# Antibody Fv variants against ribonuclease P protein component 4

The starting design was an antibody Fv seated against the strands and neighbouring loops of ribonuclease P protein component 4 from Nitrososphaerota. All structures and binding outcomes described here were predicted computationally, not measured.

Target sequence: MNIKKKKRQIAENRVGYLVTEVEKSLKDNHNLAEIQAKQAREFSKKFNIKSGFSQRMLFCHKCKRFIVPGFNSRIRLSKIRKSVNITCLCCGFTYRKMINKSQTYI

Starting design: VH: QVQLVQSGAEVKKPGASVKVSCKASGYTFLDHPIHWVRQAPGQGLEWMGRISGRLGYTKYAPRLQDRVTMTRDTSTSTVYMELSSLRSEDTAVYYCARAGDDEDGLAYWGQGTTVTVSS VL: DVVMTQSPLSLPVTLGQPASISCKSSQSVEDIDGINQLNWFQQRPGQSPRRLIYEASDRASGVPDRFSGSGSGTDFTLKISRVEAEDVGVYYCMQTLEDPDTFGQGTRLEIK

Computed backbone of the complex, before any changes:
Amino acid sequence: MNIKKKKRQIAENRVGYLVTEVEKSLKDNHNLAEIQAKQAREFSKKFNIKSGFSQRMLFCHKCKRFIVPGFNSRIRLSKIRKSVNITCLCCGFTYRKMINKSQTYI
Amino acid sequence: QVQLVQSGAEVKKPGASVKVSCKASGYTFLDHPIHWVRQAPGQGLEWMGRISGRLGYTKYAPRLQDRVTMTRDTSTSTVYMELSSLRSEDTAVYYCARAGDDEDGLAYWGQGTTVTVSS
Amino acid sequence: DVVMTQSPLSLPVTLGQPASISCKSSQSVEDIDGINQLNWFQQRPGQSPRRLIYEASDRASGVPDRFSGSGSGTDFTLKISRVEAEDVGVYYCMQTLEDPDTFGQGTRLEIK
Repeated sequence: MNIKKKKRQIAENRVGYLVTEVEKSLKDNHNLAEIQAKQAREFSKKFNIKSGFSQRMLFCHKCKRFIVPGFNSRIRLSKIRKSVNITCLCCGFTYRKMINKSQTYI
Repeated sequence: QVQLVQSGAEVKKPGASVKVSCKASGYTFLDHPIHWVRQAPGQGLEWMGRISGRLGYTKYAPRLQDRVTMTRDTSTSTVYMELSSLRSEDTAVYYCARAGDDEDGLAYWGQGTTVTVSS
Repeated sequence: DVVMTQSPLSLPVTLGQPASISCKSSQSVEDIDGINQLNWFQQRPGQSPRRLIYEASDRASGVPDRFSGSGSGTDFTLKISRVEAEDVGVYYCMQTLEDPDTFGQGTRLEIK
């Protein structure tokens, strides 16, 4: 493994760890959760790591504030749009993620 | 049903301040920002800013940020907009408004408050 | 700031005829998920604004189906299929993708 691929692999592992730690911190320490979420974002930018849905949901797309489900963001299902809607309670911006149905063999 | 009820008309002199109230009902106040939009006579709509319910976070239009202050009182579900150093061009109808539950845009509007600034 | 430009600014229309209002933005108002953060409002004389359309093409609750919105990116259109007397007023587009929220100049719809 060359040095560039090794550095990227370490960064990917760090992002995964930080996202997990954000979830633990959300109950007890919103400031720490925010720091961890910002670090994960910076690592993803620096090493060009594609952010997953759960990581992208940590920040409002419009006002850029760190958002905490149940505190300053709202999550709802929309039957009409067949989506999960996340609304930032700081600015009102609604992020929509389409519901993907997985195929299953029965 | 969502309602936004604003305070009454105001007449002010240049250099004074005005504070307009917007009382919200029919929804969970903490869960929705309130926006302010004004309209000078015969003119279009101008977004002034917003304030969140739970934590009181504000965002102001750059043109007004030196003169506008928004506050809220969660115990009365009321938002206040204060505009200082009034000028004649601040004569307008001032609206409070709220987005829809799951989308941007301003779905619910107050009745408007006329502020007249004259010498 | 995103500049919203409406045309025409004055729109005289014969009752029962269609009307069309253009709104152009100085930059795309399409968000990362492909949603156009573009709204249309109607303001009847002496009244507060009323939302007609959100997300470029979705009708708000209680809005008649003769109103429709279309477009994407920077070019948007509000259409009224058959103008009625109650449609007299000023129509505004508004973008909500970027702070500050910004409105078009308004289009005054009048019956000839």

Numbering is sequential along each chain. Binder residues are marked VH or VL, and unmarked residues belong to the target.

VH P33, VH R50, VH S52 and VH Y57 surrounded the target's L89–C91 loop, while VH R54 and VH L55 lay against F71. CDR-H3 ran along the F93–R96 strand. Acidic binder residues formed salt bridges with K62, R76, R81 and R96. This design served as the first running best.

## Around target H61 and C90

The first variant combined VH L55T with VL L97F and ranked about the same as the start. The threonine gave up leucine's contact with F71 and only grazed C90, while the phenylalanine reached H61. The loss and gain may have offset each other, and neither substitution was kept.

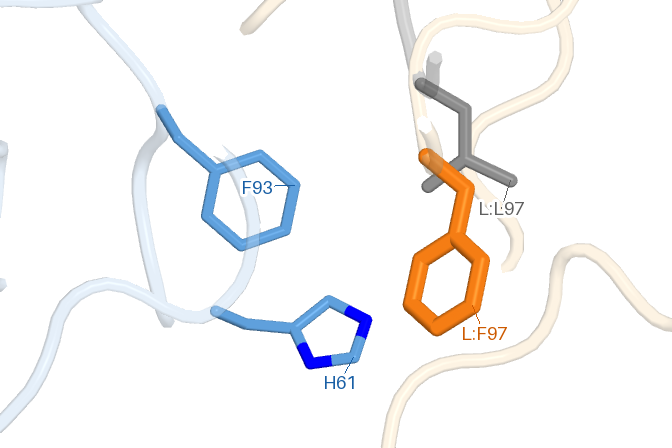
VL L97F beside target H61 and F93, with the old side chain gray, the new one orange and target residues blue. Throughout, dashed lines are the polar contacts of just the one model drawn; a bond that most other predictions lack is treated as absent in the text.

VL D33W with VL T96Y ranked worse. The aspartate had only skimmed Y95 and R96, and the threonine had made a backbone hydrogen bond to K62. The variant could not be placed reliably, so it is unclear which bulky ring was responsible.

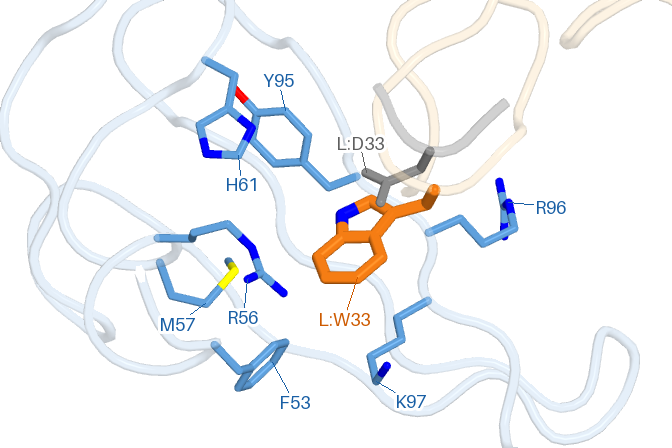
VL D33W with nearby target residues, including M57, H61, Y95 and K97.

On its own, VH P33Y underperformed by a wide margin in silico. Proline had nestled against L89, C90 and C91. No dependable pose emerged for tyrosine, but a plausible inference is that a large ring is hard to accommodate so close to this loop.

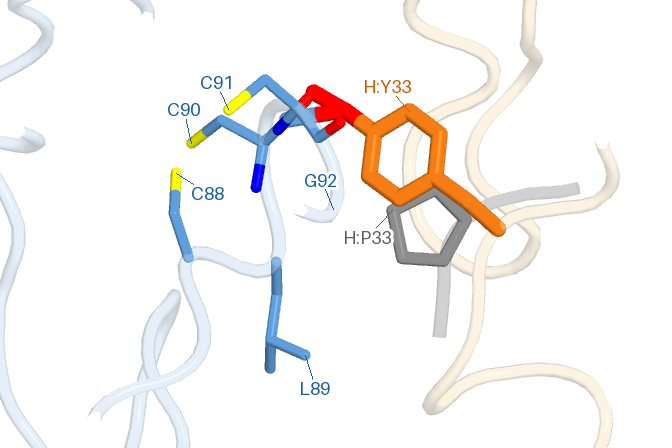
VH P33Y at the target's C88–G92 segment.

VH Y57E left the ranking essentially unchanged and was not carried forward. Tyrosine had rested on R65 and C90, whereas glutamate kept only R65 and formed a salt bridge with it. The charge pair may have compensated for the lost ring contact.

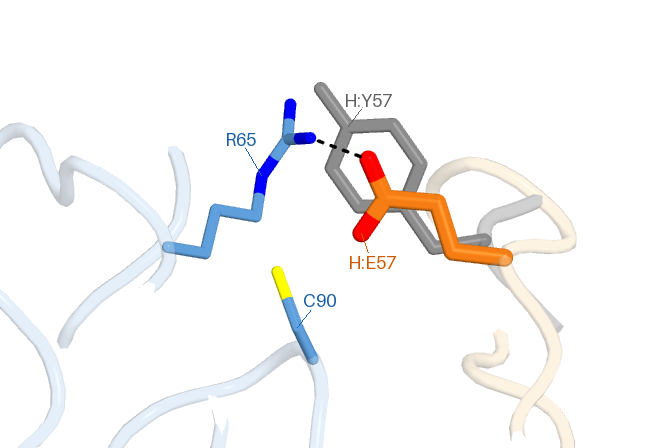
VH Y57E next to target R65 and C90.

## The F93 strand and K62

With VH D104N, the modelled interaction got stronger, and this variant became the running best. Aspartate had touched F93 and hydrogen-bonded to its backbone. Asparagine lay against both F93 and T94 and bonded to the T94 backbone instead. An amide can donate as well as accept hydrogen bonds, which probably suits an exposed strand. Elsewhere, VL D33 gained a salt bridge with K97, and VH P33 drew away from L89 and C90.

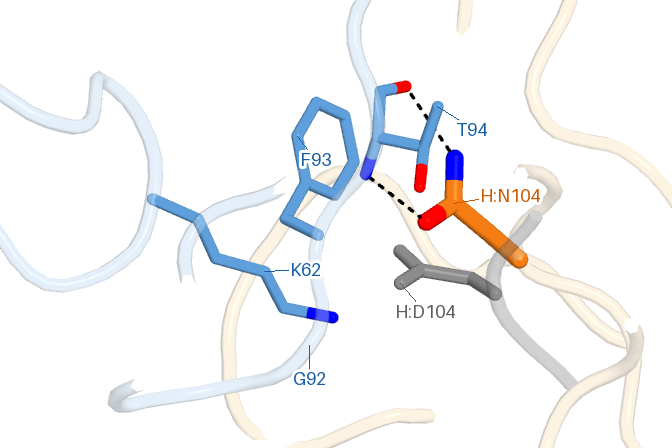
VH D104N among target K62, G92, F93 and T94.

VH R50A was expected to hurt binding. Arginine had leaned on C91 despite sitting near the positive charge of K62, and alanine made no lasting target contact. The long side chain's contact apparently outweighed any repulsion. Its removal also did not rid K62 of a like-charged neighbour, because VH K59 now sat close by.

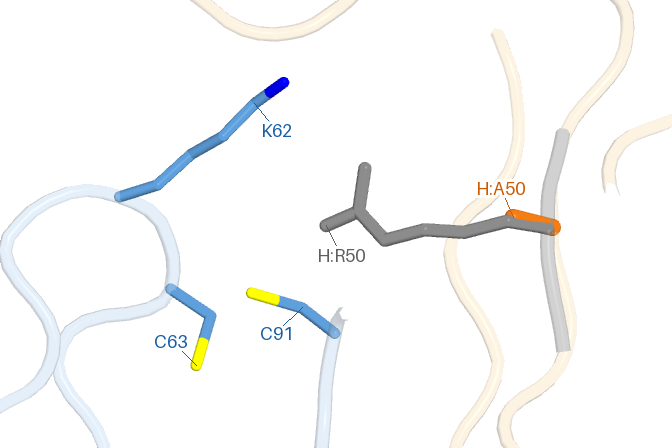
VH R50A near target K62, C63 and C91.

The VL L97Y variant ranked level with the running best and was set aside. Leucine and tyrosine both merely brushed K62 and F93, consistent with a peripheral position.

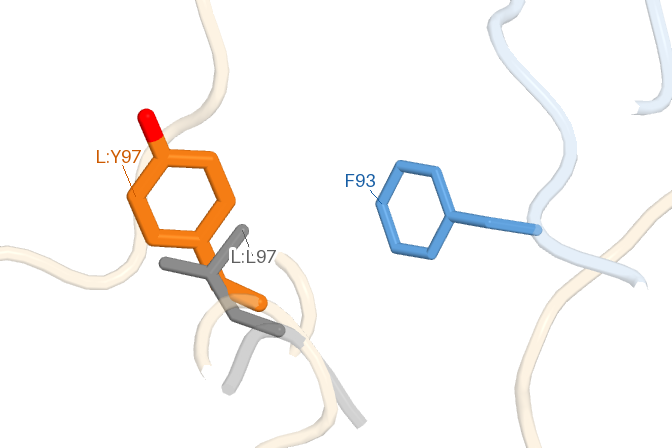
VL L97Y alongside target F93.

## The C90 loop and F71

Pairing VH P33Y with VH R54F weakened the modelled interaction. Tyrosine kept proline's contacts with C91 and G92 and added hydrogen bonds to the C90 and C91 backbone. Phenylalanine exchanged arginine's bond to the F71 backbone for contact with F71 and N72. Meanwhile, VH R50 lost C91 and VH D102 lost a salt bridge with R74. The local gains may have come at the expense of the wider fit, though the cost cannot be assigned to either substitution alone.

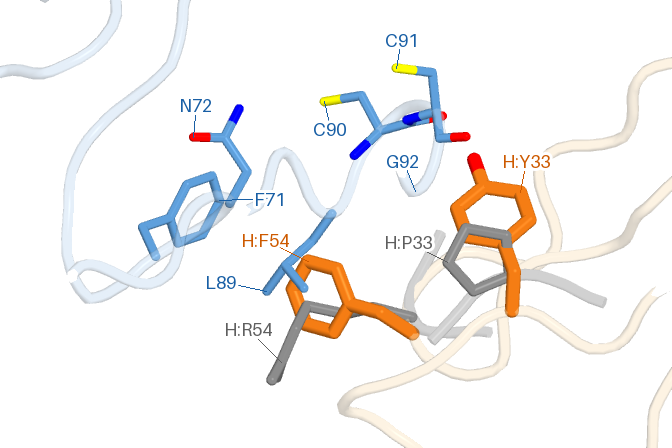
VH P33Y and VH R54F with target F71, N72 and L89–G92.

## Around target T94–K97

VH E103T made no appreciable difference to the ranking and was not kept. Glutamate had been at the fringe of T94 and R96, and threonine only grazed T94. Neighbouring VH D102 lost its backbone hydrogen bond to R96 without an evident penalty.

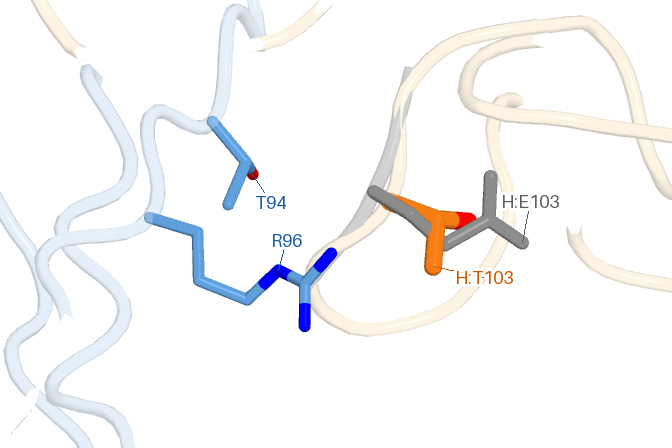
VH E103Т near target T94 and R96.

VH E103Y together with VL D33Y outperformed the running best in silico and replaced it. VH Y103 remained as marginal as the glutamate. VL Y33 gave up the salt bridge with K97 but spread across Q55, M57, Y95, R96 and K97, with a hydrogen bond to the Q55 backbone. Adjacent VL I32 also reached M57. Tyrosine offers both a broad ring and a polar tip, so the contacts point to VL Y33 as the likelier contributor, although it was not tested alone.

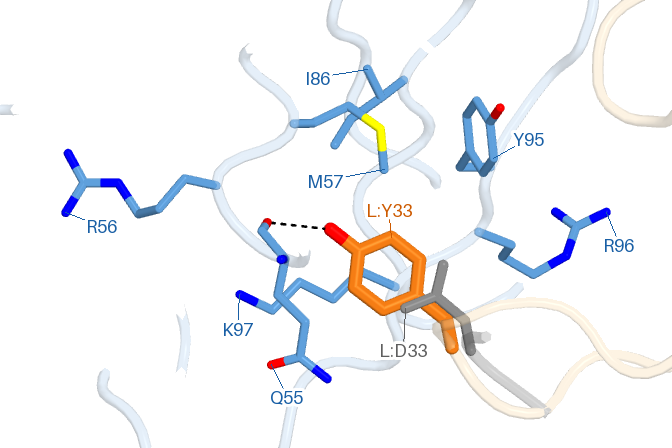
VL D33Y amid target Q55–M57, I86 and Y95–K97.

A variant carrying VH D102H, VH N104Y, VL D99Y and VL D101W ranked far worse. The original VH residues had hydrogen-bonded along the strand at R96 and T94, and both VL aspartates had paired with K62. There was no trustworthy pose to inspect. Replacing small polar groups with rings presumably sacrificed charge pairing and fit against this basic surface.

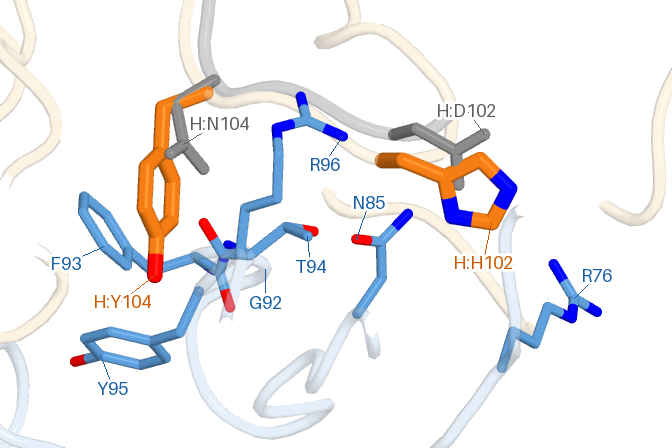
VH D102H and VH N104Y, laid onto the earlier design's pose, with target R76, N85 and G92–R96.

## The turn from target L89 to F93

The combination of VH P33R and VH Y57V was expected to be a much weaker binder. Arginine retained proline's contacts with C91 and G92 and hydrogen-bonded to the L89–C91 backbone, but valine lost tyrosine's hold on R65 and C90. Farther away, VL Y33 slipped off Q55 and M57. This suggests that the Fv shifted and that the new bonds could not repay the losses.

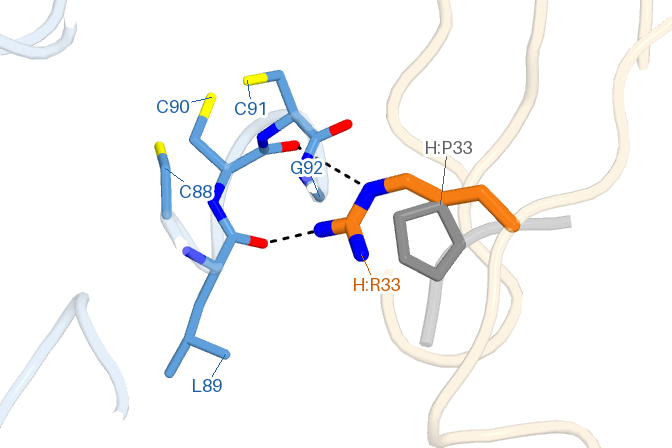
VH P33R facing target C88–G92.

VH N104M underperformed in silico. Methionine stayed on F93 and reached K62 and G92, but lacked asparagine's hydrogen bond to the T94 backbone. VL Y33 again lost Q55. Taken with the aspartate result, this suggests that the site favours a neutral amide over either a negative charge or extra hydrophobic surface.

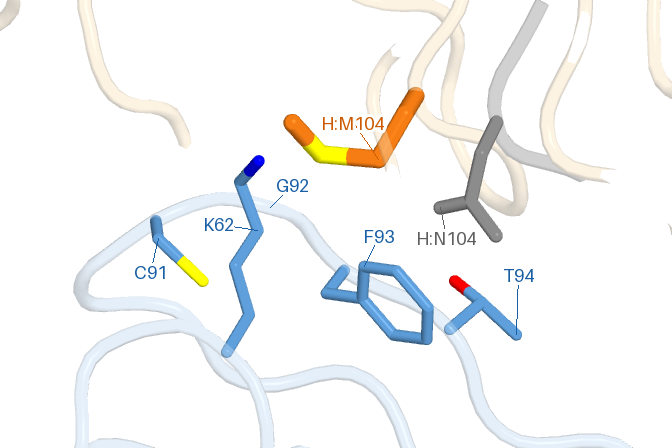
VH N104M with target K62 and C91–T94.

A variant with VH P33V, VH R54I, VH L55F and VH Y103E ranked better and became the running best. Valine preserved proline's contacts with C91 and G92. VH I54 and the restored VH E103 made only glancing contact, like the residues they replaced. VH F55 covered F71, N72 and C90, where leucine had by then only skimmed C90. Elsewhere, VH D31 gained a backbone hydrogen bond to R74. The aromatic contact is a plausible explanation, but no substitution was isolated.

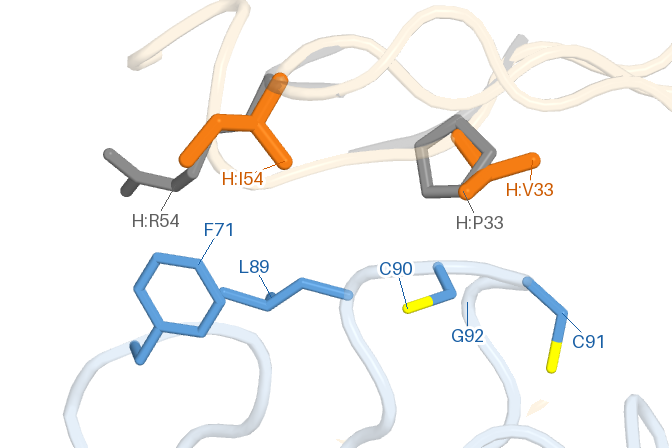
VH P33V and VH R54I beside target F71 and L89–G92.

## Target arginines R74, R81 and R96

With VH D31W and VL E55Y, the modelled interaction got weaker. Tryptophan simply kept the backbone hydrogen bond to R74. Tyrosine rested on R96 and bonded to the T94 backbone, but forfeited glutamate's salt bridges with R81 and R96. VH D102 also lost its links to R74 and R96. Reduced charge pairing is a likely cause, and neither substitution was kept.

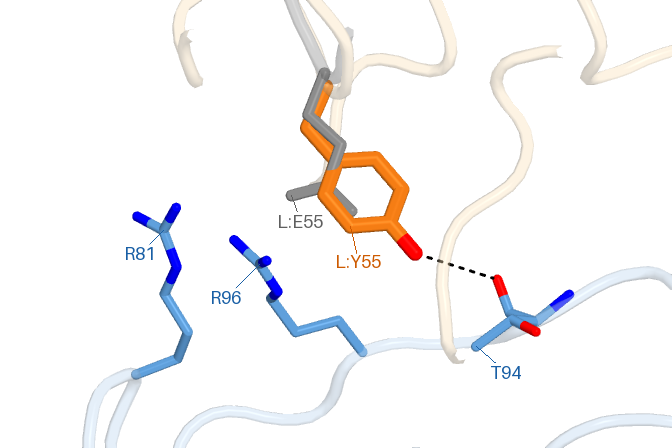
VL E55Y among target R81, T94 and R96.

## The whole interface

The best design overall carried VH P33V, VH R54I, VH L55F, VH D104N and VL D33Y. It ranked far better than the start, and its interface was predicted with moderate confidence.

Final design: VH: QVQLVQSGAEVKKPGASVKVSCKASGYTFLDHVIHWVRQAPGQGLEWMGRISGIFGYTKYAPRLQDRVTMTRDTSTSTVYMELSSLRSEDTAVYYCARAGDDENGLAYWGQGTTVTVSS VL: DVVMTQSPLSLPVTLGQPASISCKSSQSVEDIYGINQLNWFQQRPGQSPRRLIYEASDRASGVPDRFSGSGSGTDFTLKISRVEAEDVGVYYCMQTLEDPDTFGQGTRLEIK

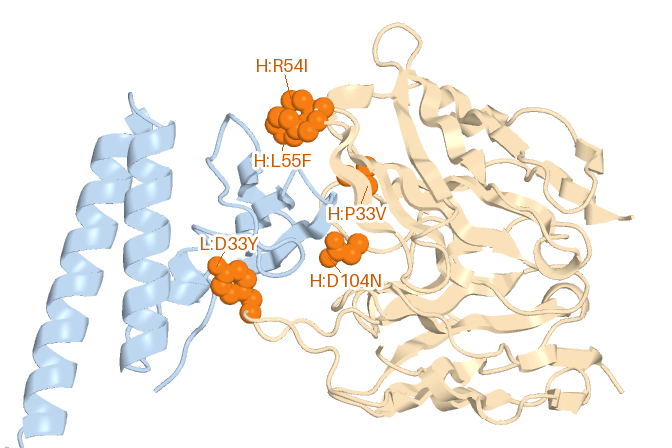
The final complex, with the target pale blue, the binder pale orange and side chains that differ from the start as orange spheres.

The predictions favoured an amide at VH 104 to bond with the T94 backbone, and arginine over alanine at VH 50 to reach C91. Both preferences rested on single substitutions. Combined variants suggested a tyrosine at VL 33, spanning Q55, M57 and Y95–K97, and a phenylalanine at VH 55 against F71. Compact proline or valine suited VH 33, while VH 57 accepted either tyrosine or glutamate against R65. VH 103 and VL 97 appeared tolerant.

The favoured designs also kept acids opposite the target's basic residues: VH D102 at R74 and R76, VL E55 and VL D58 around R81 and R96, and VL D99 and VL D101 at K62. The predictions argued against large side chains at VH 33, hydrophobic replacements at VH 104, and combinations that traded the acids facing K62, R76 or R81 for aromatic rings.